Minibinder variants against a Paraburkholderia HrpB1 family protein

The site on this HrpB1 family type III secretion system apparatus protein poses a mixed chemical problem. It is a largely helical, nonpolar surface bordered by serines, an arginine and two aspartates, so a binder must cover greasy side chains without stranding polar groups away from water.

Target sequence: MPTIQCSATVLDAFLSVFSGGMRIGAQADLDDMLLALRTWQPDSPLADVLEARLHISRTDWREAAQLLRQVSDRYAGLPIVSALHGLCLFMLRDDEWRRLGAQVLESGNQTAIAIVGRFLGVTIEPGAHPSLLAERVTEAVHA

Starting 70-residue minibinder: MTKEEKEKIKKEIEKEFELFKLIYKIAKRLYKKAKKKNNKKPKEFFKIFLKDDKEFIAFMKNIIEEKLKD

In the starting design, the binder's first helix ran from target Ser7 and Trp40, across target Val10, Phe14 and Val17, to target Ile24, Asp29 and Asp32. Its second helix laid three phenylalanines along the target stretch from Ala13 to Gly20. All structures and binding outcomes here were computed from modelled interfaces, and none was measured. Each variant was made from the current lead and compared with it, and every changed residue belongs to the binder.

Variant 1. With phenylalanine in place of Leu30, lysine in place of Phe45 and methionine in place of Phe46, computed binding went down. No reliable bound arrangement emerged. Leu30 had rested against target Gly21, Ile24 and Asp29, and both phenylalanines had covered target Gly20. Glycine leaves a shallow surface that a ring can cover well, so losing both rings may have been costly, as may a rigid ring at position 30. The starting design stayed the lead.

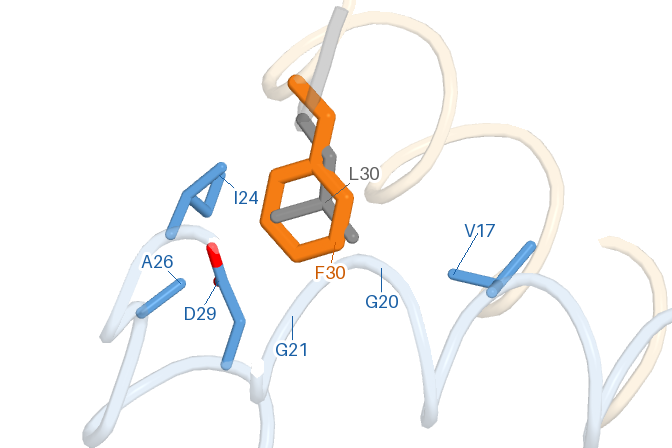
Phenylalanine in place of Leu30 near target Gly21, Ile24 and Asp29, with the old side chain gray, the new one orange and target residues blue. In every panel, a dashed line is a polar contact in that particular model; the text counts only contacts that most of the models share.

Variant 2. Glutamine in place of Glu14, arginine in place of Tyr24 and serine in place of Pro42 gave a design predicted to bind more tightly. Positions 14 and 24 had no lasting target contact before or after, and Ser42 only grazed target Arg23 and Ile24, whereas proline had sat against Ile24. The binder shifted, however, bringing Phe46 onto target Val17 and Phe56 onto target Thr9. This reseating may explain the gain, and all three changes were carried forward.

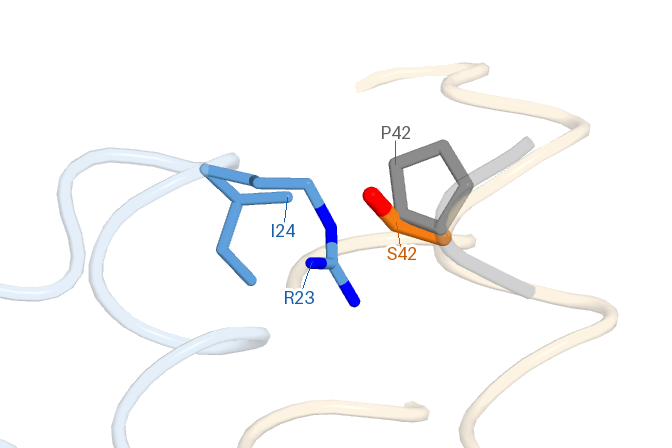
Serine in place of Pro42, with target Arg23 and Ile24.

Variant 3. A design with phenylalanine in place of Glu16 and isoleucine in place of Leu19 was predicted to bind more weakly. Glu16 had hydrogen-bonded to target Ser7, and Leu19 had lain against target Val10 and Trp40. The model could not place the variant with confidence, but phenylalanine's side chain cannot make that hydrogen bond, and isoleucine adds bulk close to the helix backbone. Neither change was kept.

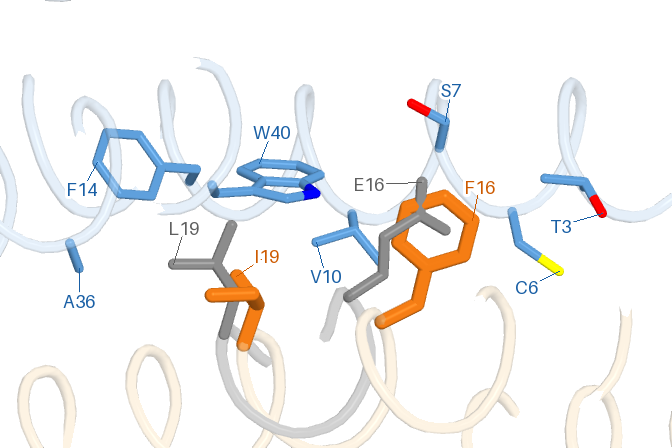
Phenylalanine in place of Glu16 and isoleucine in place of Leu19, near target Ser7, Val10 and Trp40.

Variant 4. Isoleucine in place of Glu16, glutamine in place of Leu19 and asparagine in place of Ile26 lowered computed binding. The binding geometry became uncertain. The changes removed the hydrogen-bond partner of target Ser7 and put amides where hydrocarbon had met target Val10, Trp40 and Met33. Any of these mismatches could have contributed, and the lead was unchanged.

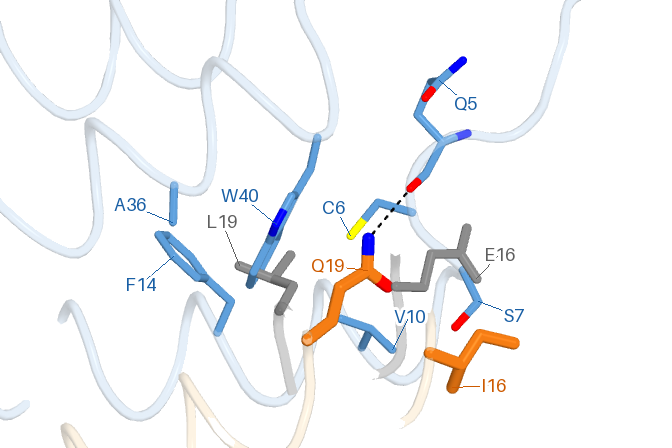
Glutamine in place of Leu19 and isoleucine in place of Glu16, near target Ser7, Val10 and Trp40.

Variant 5. With tyrosine in place of Glu16, asparagine in place of Leu22 and leucine in place of Phe46, computed binding fell sharply. No dependable complex was obtained. Leu22 had only brushed target Ala36, so the likelier causes were the loss of the carboxylate at target Ser7 and of the ring over target Val17 and Gly20. The variant was dropped.

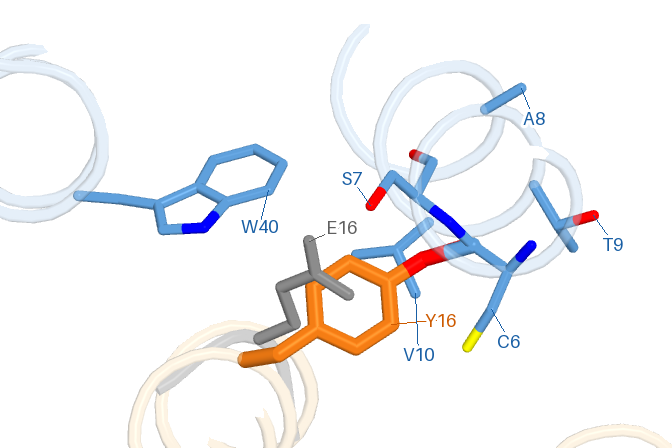
Tyrosine in place of Glu16, near target Ser7, Val10 and Trp40.

Variant 6. Glutamate in place of Lys33, threonine in place of Ser42 and tyrosine in place of Phe46 gave a design predicted to bind much more weakly. Its position on the target was unresolved. Reversing the charge at position 33 probably turned a salt bridge with target Asp29 into repulsion, and target Val17 and Gly20 offered no side-chain partner for a tyrosine hydroxyl. Ser42 had made little contact. None of the changes was retained.

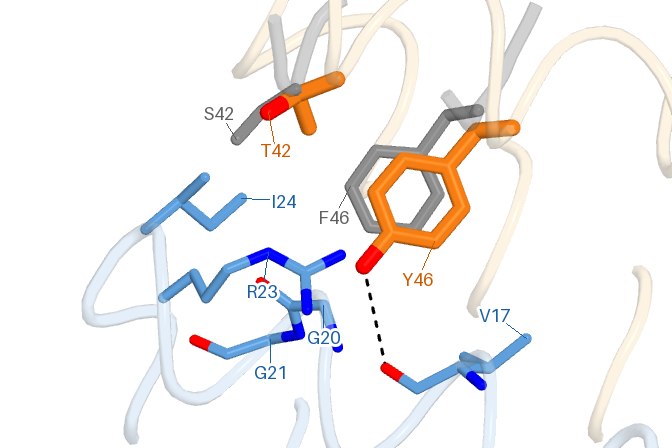
Tyrosine in place of Phe46 and threonine in place of Ser42, near target Val17, Gly20, Arg23 and Ile24.

Variant 7. With aspartate in place of both Lys15 and Glu16, and methionine in place of Leu30, computed binding went up. Position 15 moved from target Trp40 to target Ile4. Asp16 hydrogen-bonded to the backbone of target Ser7 as well as its side chain, suggesting that the shorter acid suited this spot. Flexible Met30 kept leucine's contacts and also reached target Val17 and Ala26. The credit could not be divided, and the whole variant became the current lead.

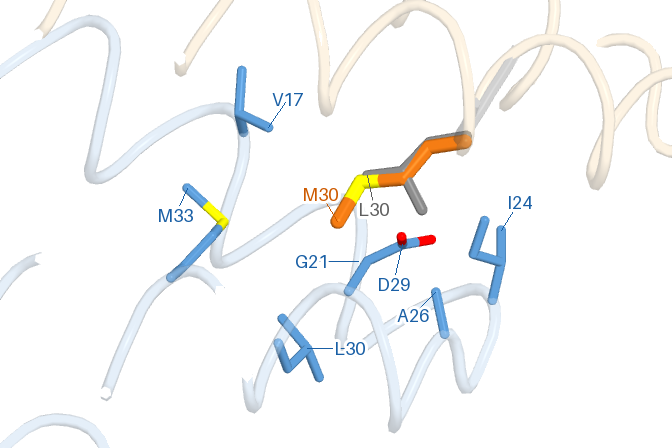
Methionine in place of Leu30, with target Val17, Gly21, Ile24, Ala26 and Asp29.

Variant 8. Asparagine in place of Leu19, leucine in place of Phe20 and glutamate in place of Ala27 produced a large drop in computed binding. The model found no convincing complex. Leu19 had contacted target Cys6, Val10, Phe14 and Trp40, Ala27 had faced target Val17, and Phe20 had scarcely reached target Ala13. Pressing an amide and a charge against these nonpolar surfaces was the likely penalty. The lead stood.

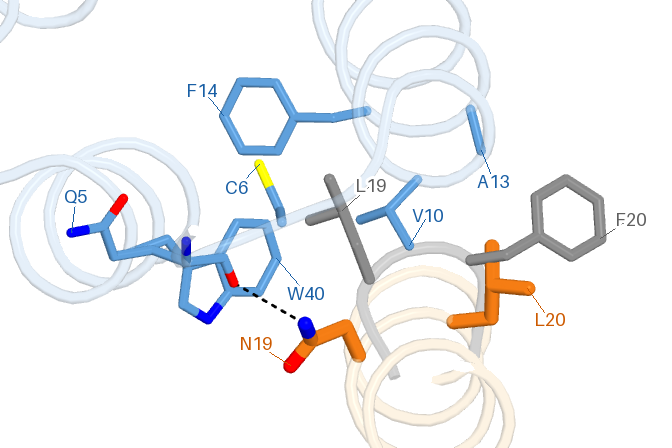
Asparagine in place of Leu19 and leucine in place of Phe20, near target Val10, Ala13, Phe14 and Trp40.

Variant 9. The design with tyrosine in place of Lys33, methionine in place of Phe59 and tyrosine in place of Ile63 was predicted to bind more weakly. Tyr33 exchanged the salt bridge to target Asp29 for contact with target Ile24, and binder Lys37 lost its hydrogen bond to that residue's backbone. Positions 59 and 63, which had covered target Thr9 and Val10 between them, disengaged. These losses apparently outweighed the new packing, and the changes were discarded.

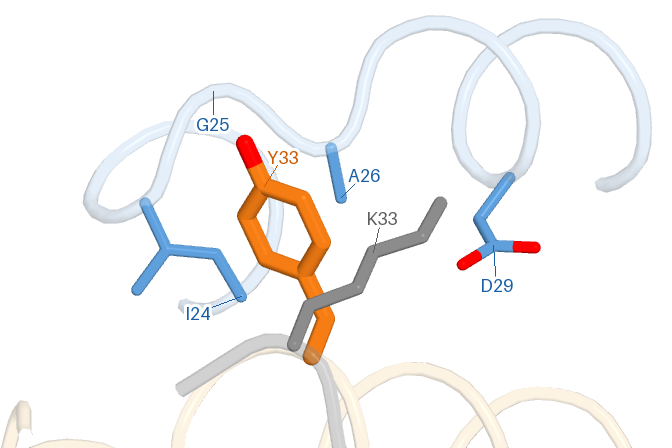
Tyrosine in place of Lys33, near target Ile24, Ala26 and Asp29.

Variant 10. With glutamate in place of Met30 and tyrosine in place of Phe56, computed binding went down steeply. No trustworthy arrangement was found. Phe56 had made no persistent contact in the current lead, whereas Met30 had nestled among target Val17, Gly21, Ile24, Ala26 and Asp29. Burying an acid in that mostly nonpolar hollow, beside another acid, was the more plausible cause. Both changes were set aside.

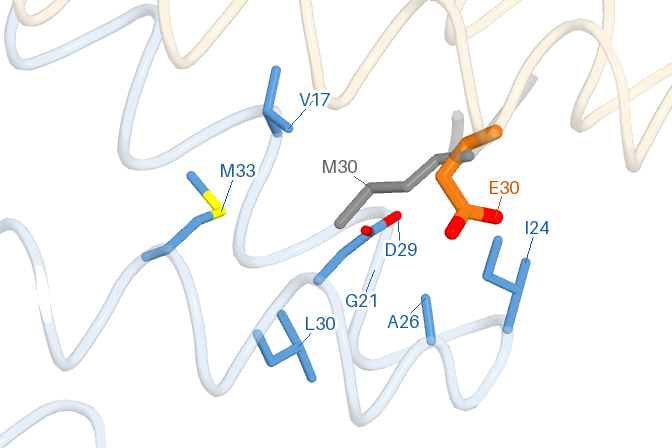
Glutamate in place of Met30, near target Val17, Gly21, Ile24, Ala26 and Asp29.

Variant 11. Methionine in place of Phe20 and leucine in place of Lys33 raised computed binding. Met20 settled on target Val10, where the ring had only skimmed target Ala13. Leu33 gave up the salt bridge to target Asp29 and lay against target Ile24 and Ala26, and this time the Lys37 hydrogen bond survived. Compact nonpolar packing thus appeared able to replace an exposed charge pair, although Met20 may have supplied the gain. Both changes entered the lead.

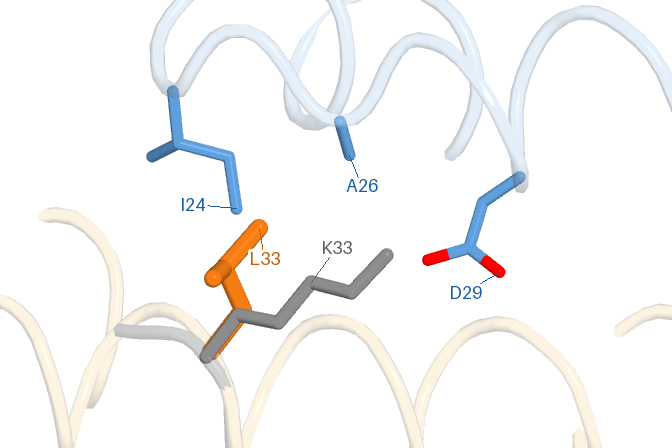
Leucine in place of Lys33, with target Ile24, Ala26 and Asp29.

Variant 12. A design with arginine in place of Lys6, alanine in place of Leu19 and tyrosine in place of Phe56 was predicted to bind more tightly. Position 6 stayed off the interface, and Tyr56 gained contact with target Thr9. Ala19 retained only target Trp40 among leucine's partners, but Met20 reached target Ala13, and Ile23 and Ala27 met target Val17. A smaller residue may have let the helix settle differently. All three changes were carried forward, and the tyrosine's presence here pointed further to Glu30 as the problem in variant 10.

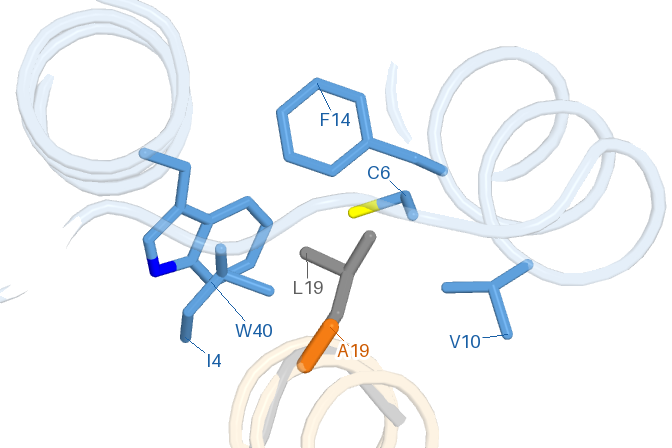
Alanine in place of Leu19, near target Val10, Phe14 and Trp40.

Variant 13. Proline in place of Arg29, leucine in place of Ser42 and valine in place of Phe45 lowered computed binding. Pro29 still touched target Asp29 but lost arginine's salt bridges to it and to target Asp32, and proline also tends to distort a helix. Val45 no longer reached target Ser16. Leu42 added packing on target Arg23 and Ile24, apparently too little to compensate, so the lead was retained.

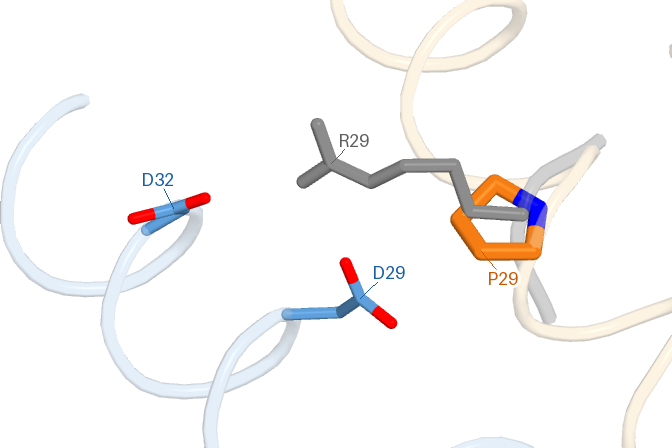
Proline in place of Arg29, with target Asp29 and Asp32.

Variant 14. With lysine in place of Ile26, asparagine in place of Phe45 and methionine in place of Tyr56, the binder was predicted to bind more weakly. Lys26 formed salt bridges with target Asp29 and Asp32, but Arg29 lost its own to Asp32, suggesting competition for the same acids. Asn45 left target Ser16 and Met56 left target Thr9, so both ring contacts disappeared. The variant was not adopted.

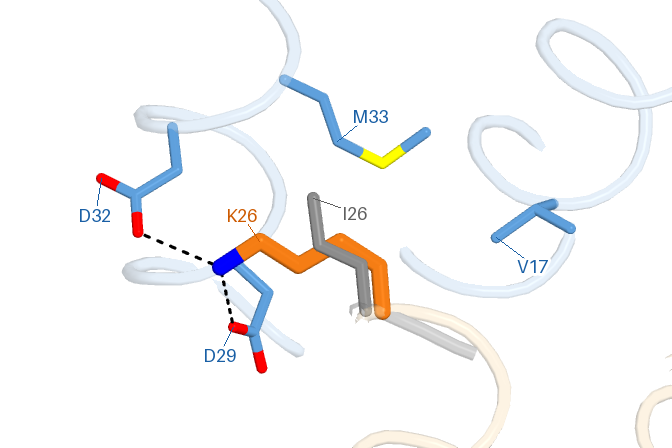
Lysine in place of Ile26, with target Asp29, Asp32 and Met33.

Variant 15. For leucine in place of Ile26, glutamine in place of Phe45 and leucine in place of Tyr56, computed binding went down markedly. Leu26 kept isoleucine's partners, target Asp29 and Met33, and Gln45 hydrogen-bonded to target Arg23 and the backbone of target Ser16. However, Leu56 lost target Thr9, Met30 lost target Ile24 and Ile23 lost target Val17. Poorer packing may have contributed, but the contacts did not explain the size of the drop. The lead stayed.

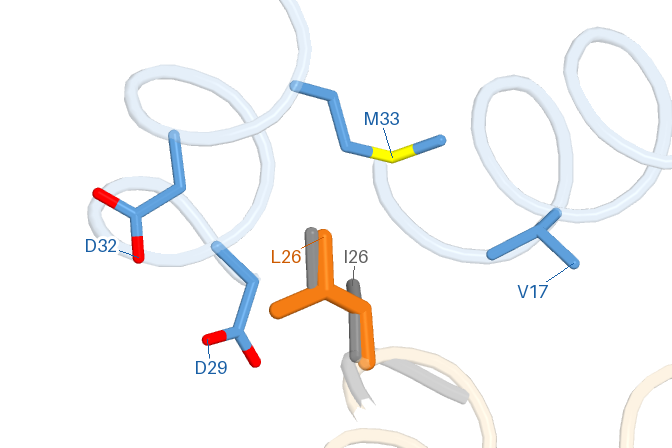
Leucine in place of Ile26, with target Asp29 and Met33.

Variant 16. Phenylalanine in place of Glu18 and histidine in place of Phe45 left computed binding about the same. Phe18 met target Met1 and Ile4, where glutamate had made little contact, and His45 traded packing on target Ser16 for hydrogen bonds to its side chain and backbone. Asp15 lost a hydrogen bond to the backbone of target Gln5. Gains and losses seemed to cancel, and neither change was kept.

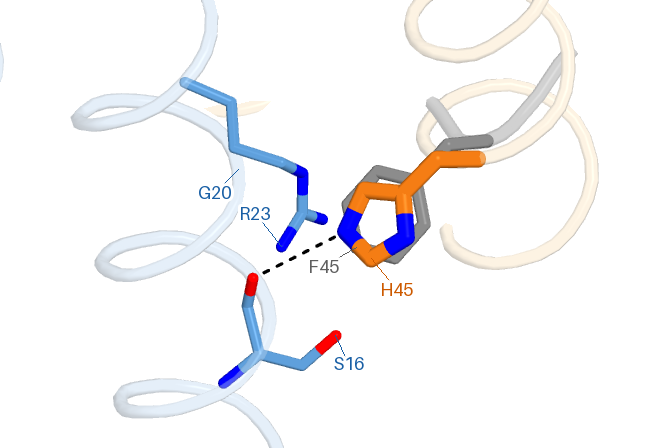
Histidine in place of Phe45, with target Ser16, Gly20 and Arg23.

Variant 17. With aspartate in place of Asn39, glutamate in place of Lys41 and histidine in place of Phe45, predicted binding hardly moved. Loop position 39 still only grazed target Ile24, and position 41 stayed clear of the target. His45 again hydrogen-bonded to the backbone of target Ser16, suggesting that a polar ring could stand in for phenylalanine. The lead was unchanged.

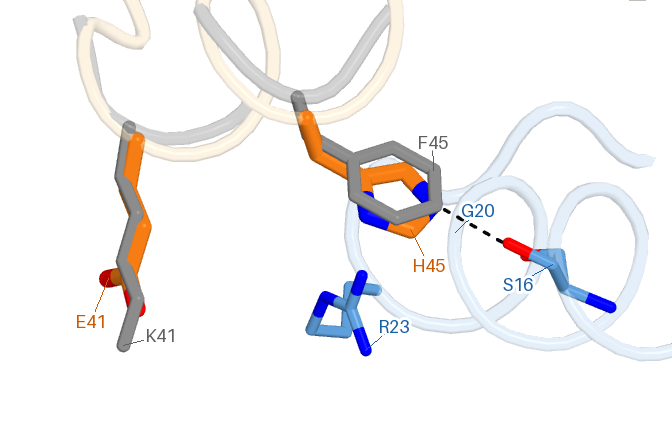
Histidine in place of Phe45 and glutamate in place of Lys41, shown with target Ser16, Gly20 and Arg23.

Variant 18. Alanine in place of Leu22 and arginine in place of Lys36 made no appreciable difference to computed binding. Ala22 still touched target Trp40, so leucine's extra bulk appeared dispensable, and position 36 made no lasting contact with either side chain. Asp15 again lost its hydrogen bond to target Gln5. The changes were not carried forward.

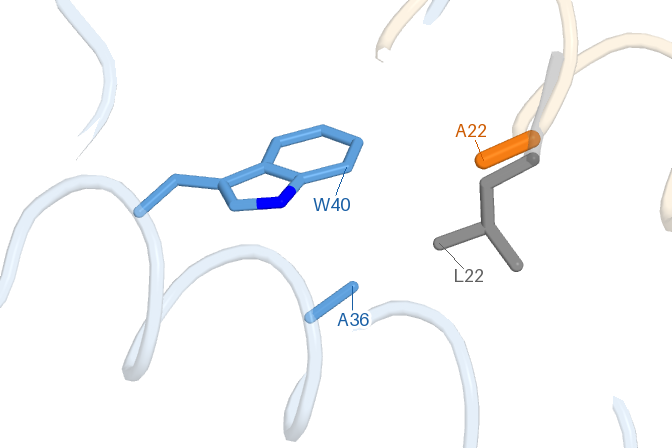
Alanine in place of Leu22, with target Ala36 and Trp40.

The best design overall was variant 12, which combined the changes of variants 2, 7, 11 and 12. Its interface was modelled with confidence, and it was predicted to bind far more tightly than the starting design.

Final sequence: MTKEEREKIKKEIQDDFEAMKLIRKIAKRMYKLAKKKNNKKSKEFFKIFLKDDKEYIAFMKNIIEEKLKD

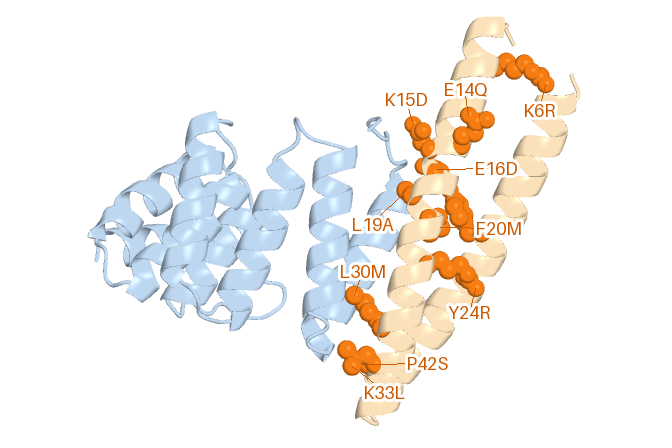
The final complex, with the target pale blue, the binder pale orange and side chains that differ from the start as orange spheres.

Because changes came in groups, the preferences of single positions remain inferences. The predictions favored a nonpolar center on the first helix: Met20, Ile23 and Ala27 over target Val10, Ala13, Phe14 and Val17, Ile26 on target Met33, and flexible Met30 with Leu33 around target Ile24 and Ala26. A small Ala19 sufficed beside target Trp40. Polar anchors lay at the edges, with Asp15 at the backbone of target Gln5, Asp16 at target Ser7, Arg29 at target Asp29 and Asp32, and Lys37 at the backbone of target Ile24. On the second helix the predictions favored rings: phenylalanine or histidine at position 45 by target Ser16, Phe46 over target Gly20, Phe49 over target Ala13 and Val17, and Tyr56 by target Thr9.

They disfavored designs with bulky residues at binder position 16, amides at 19, acids at 27, 30 or 33, proline at 29, replacements of Ile26 or Phe46, or nonaromatic residues at 45 or 56. Extra salt bridges and hydrogen bonds did not raise computed binding in variants that gave up ring contacts.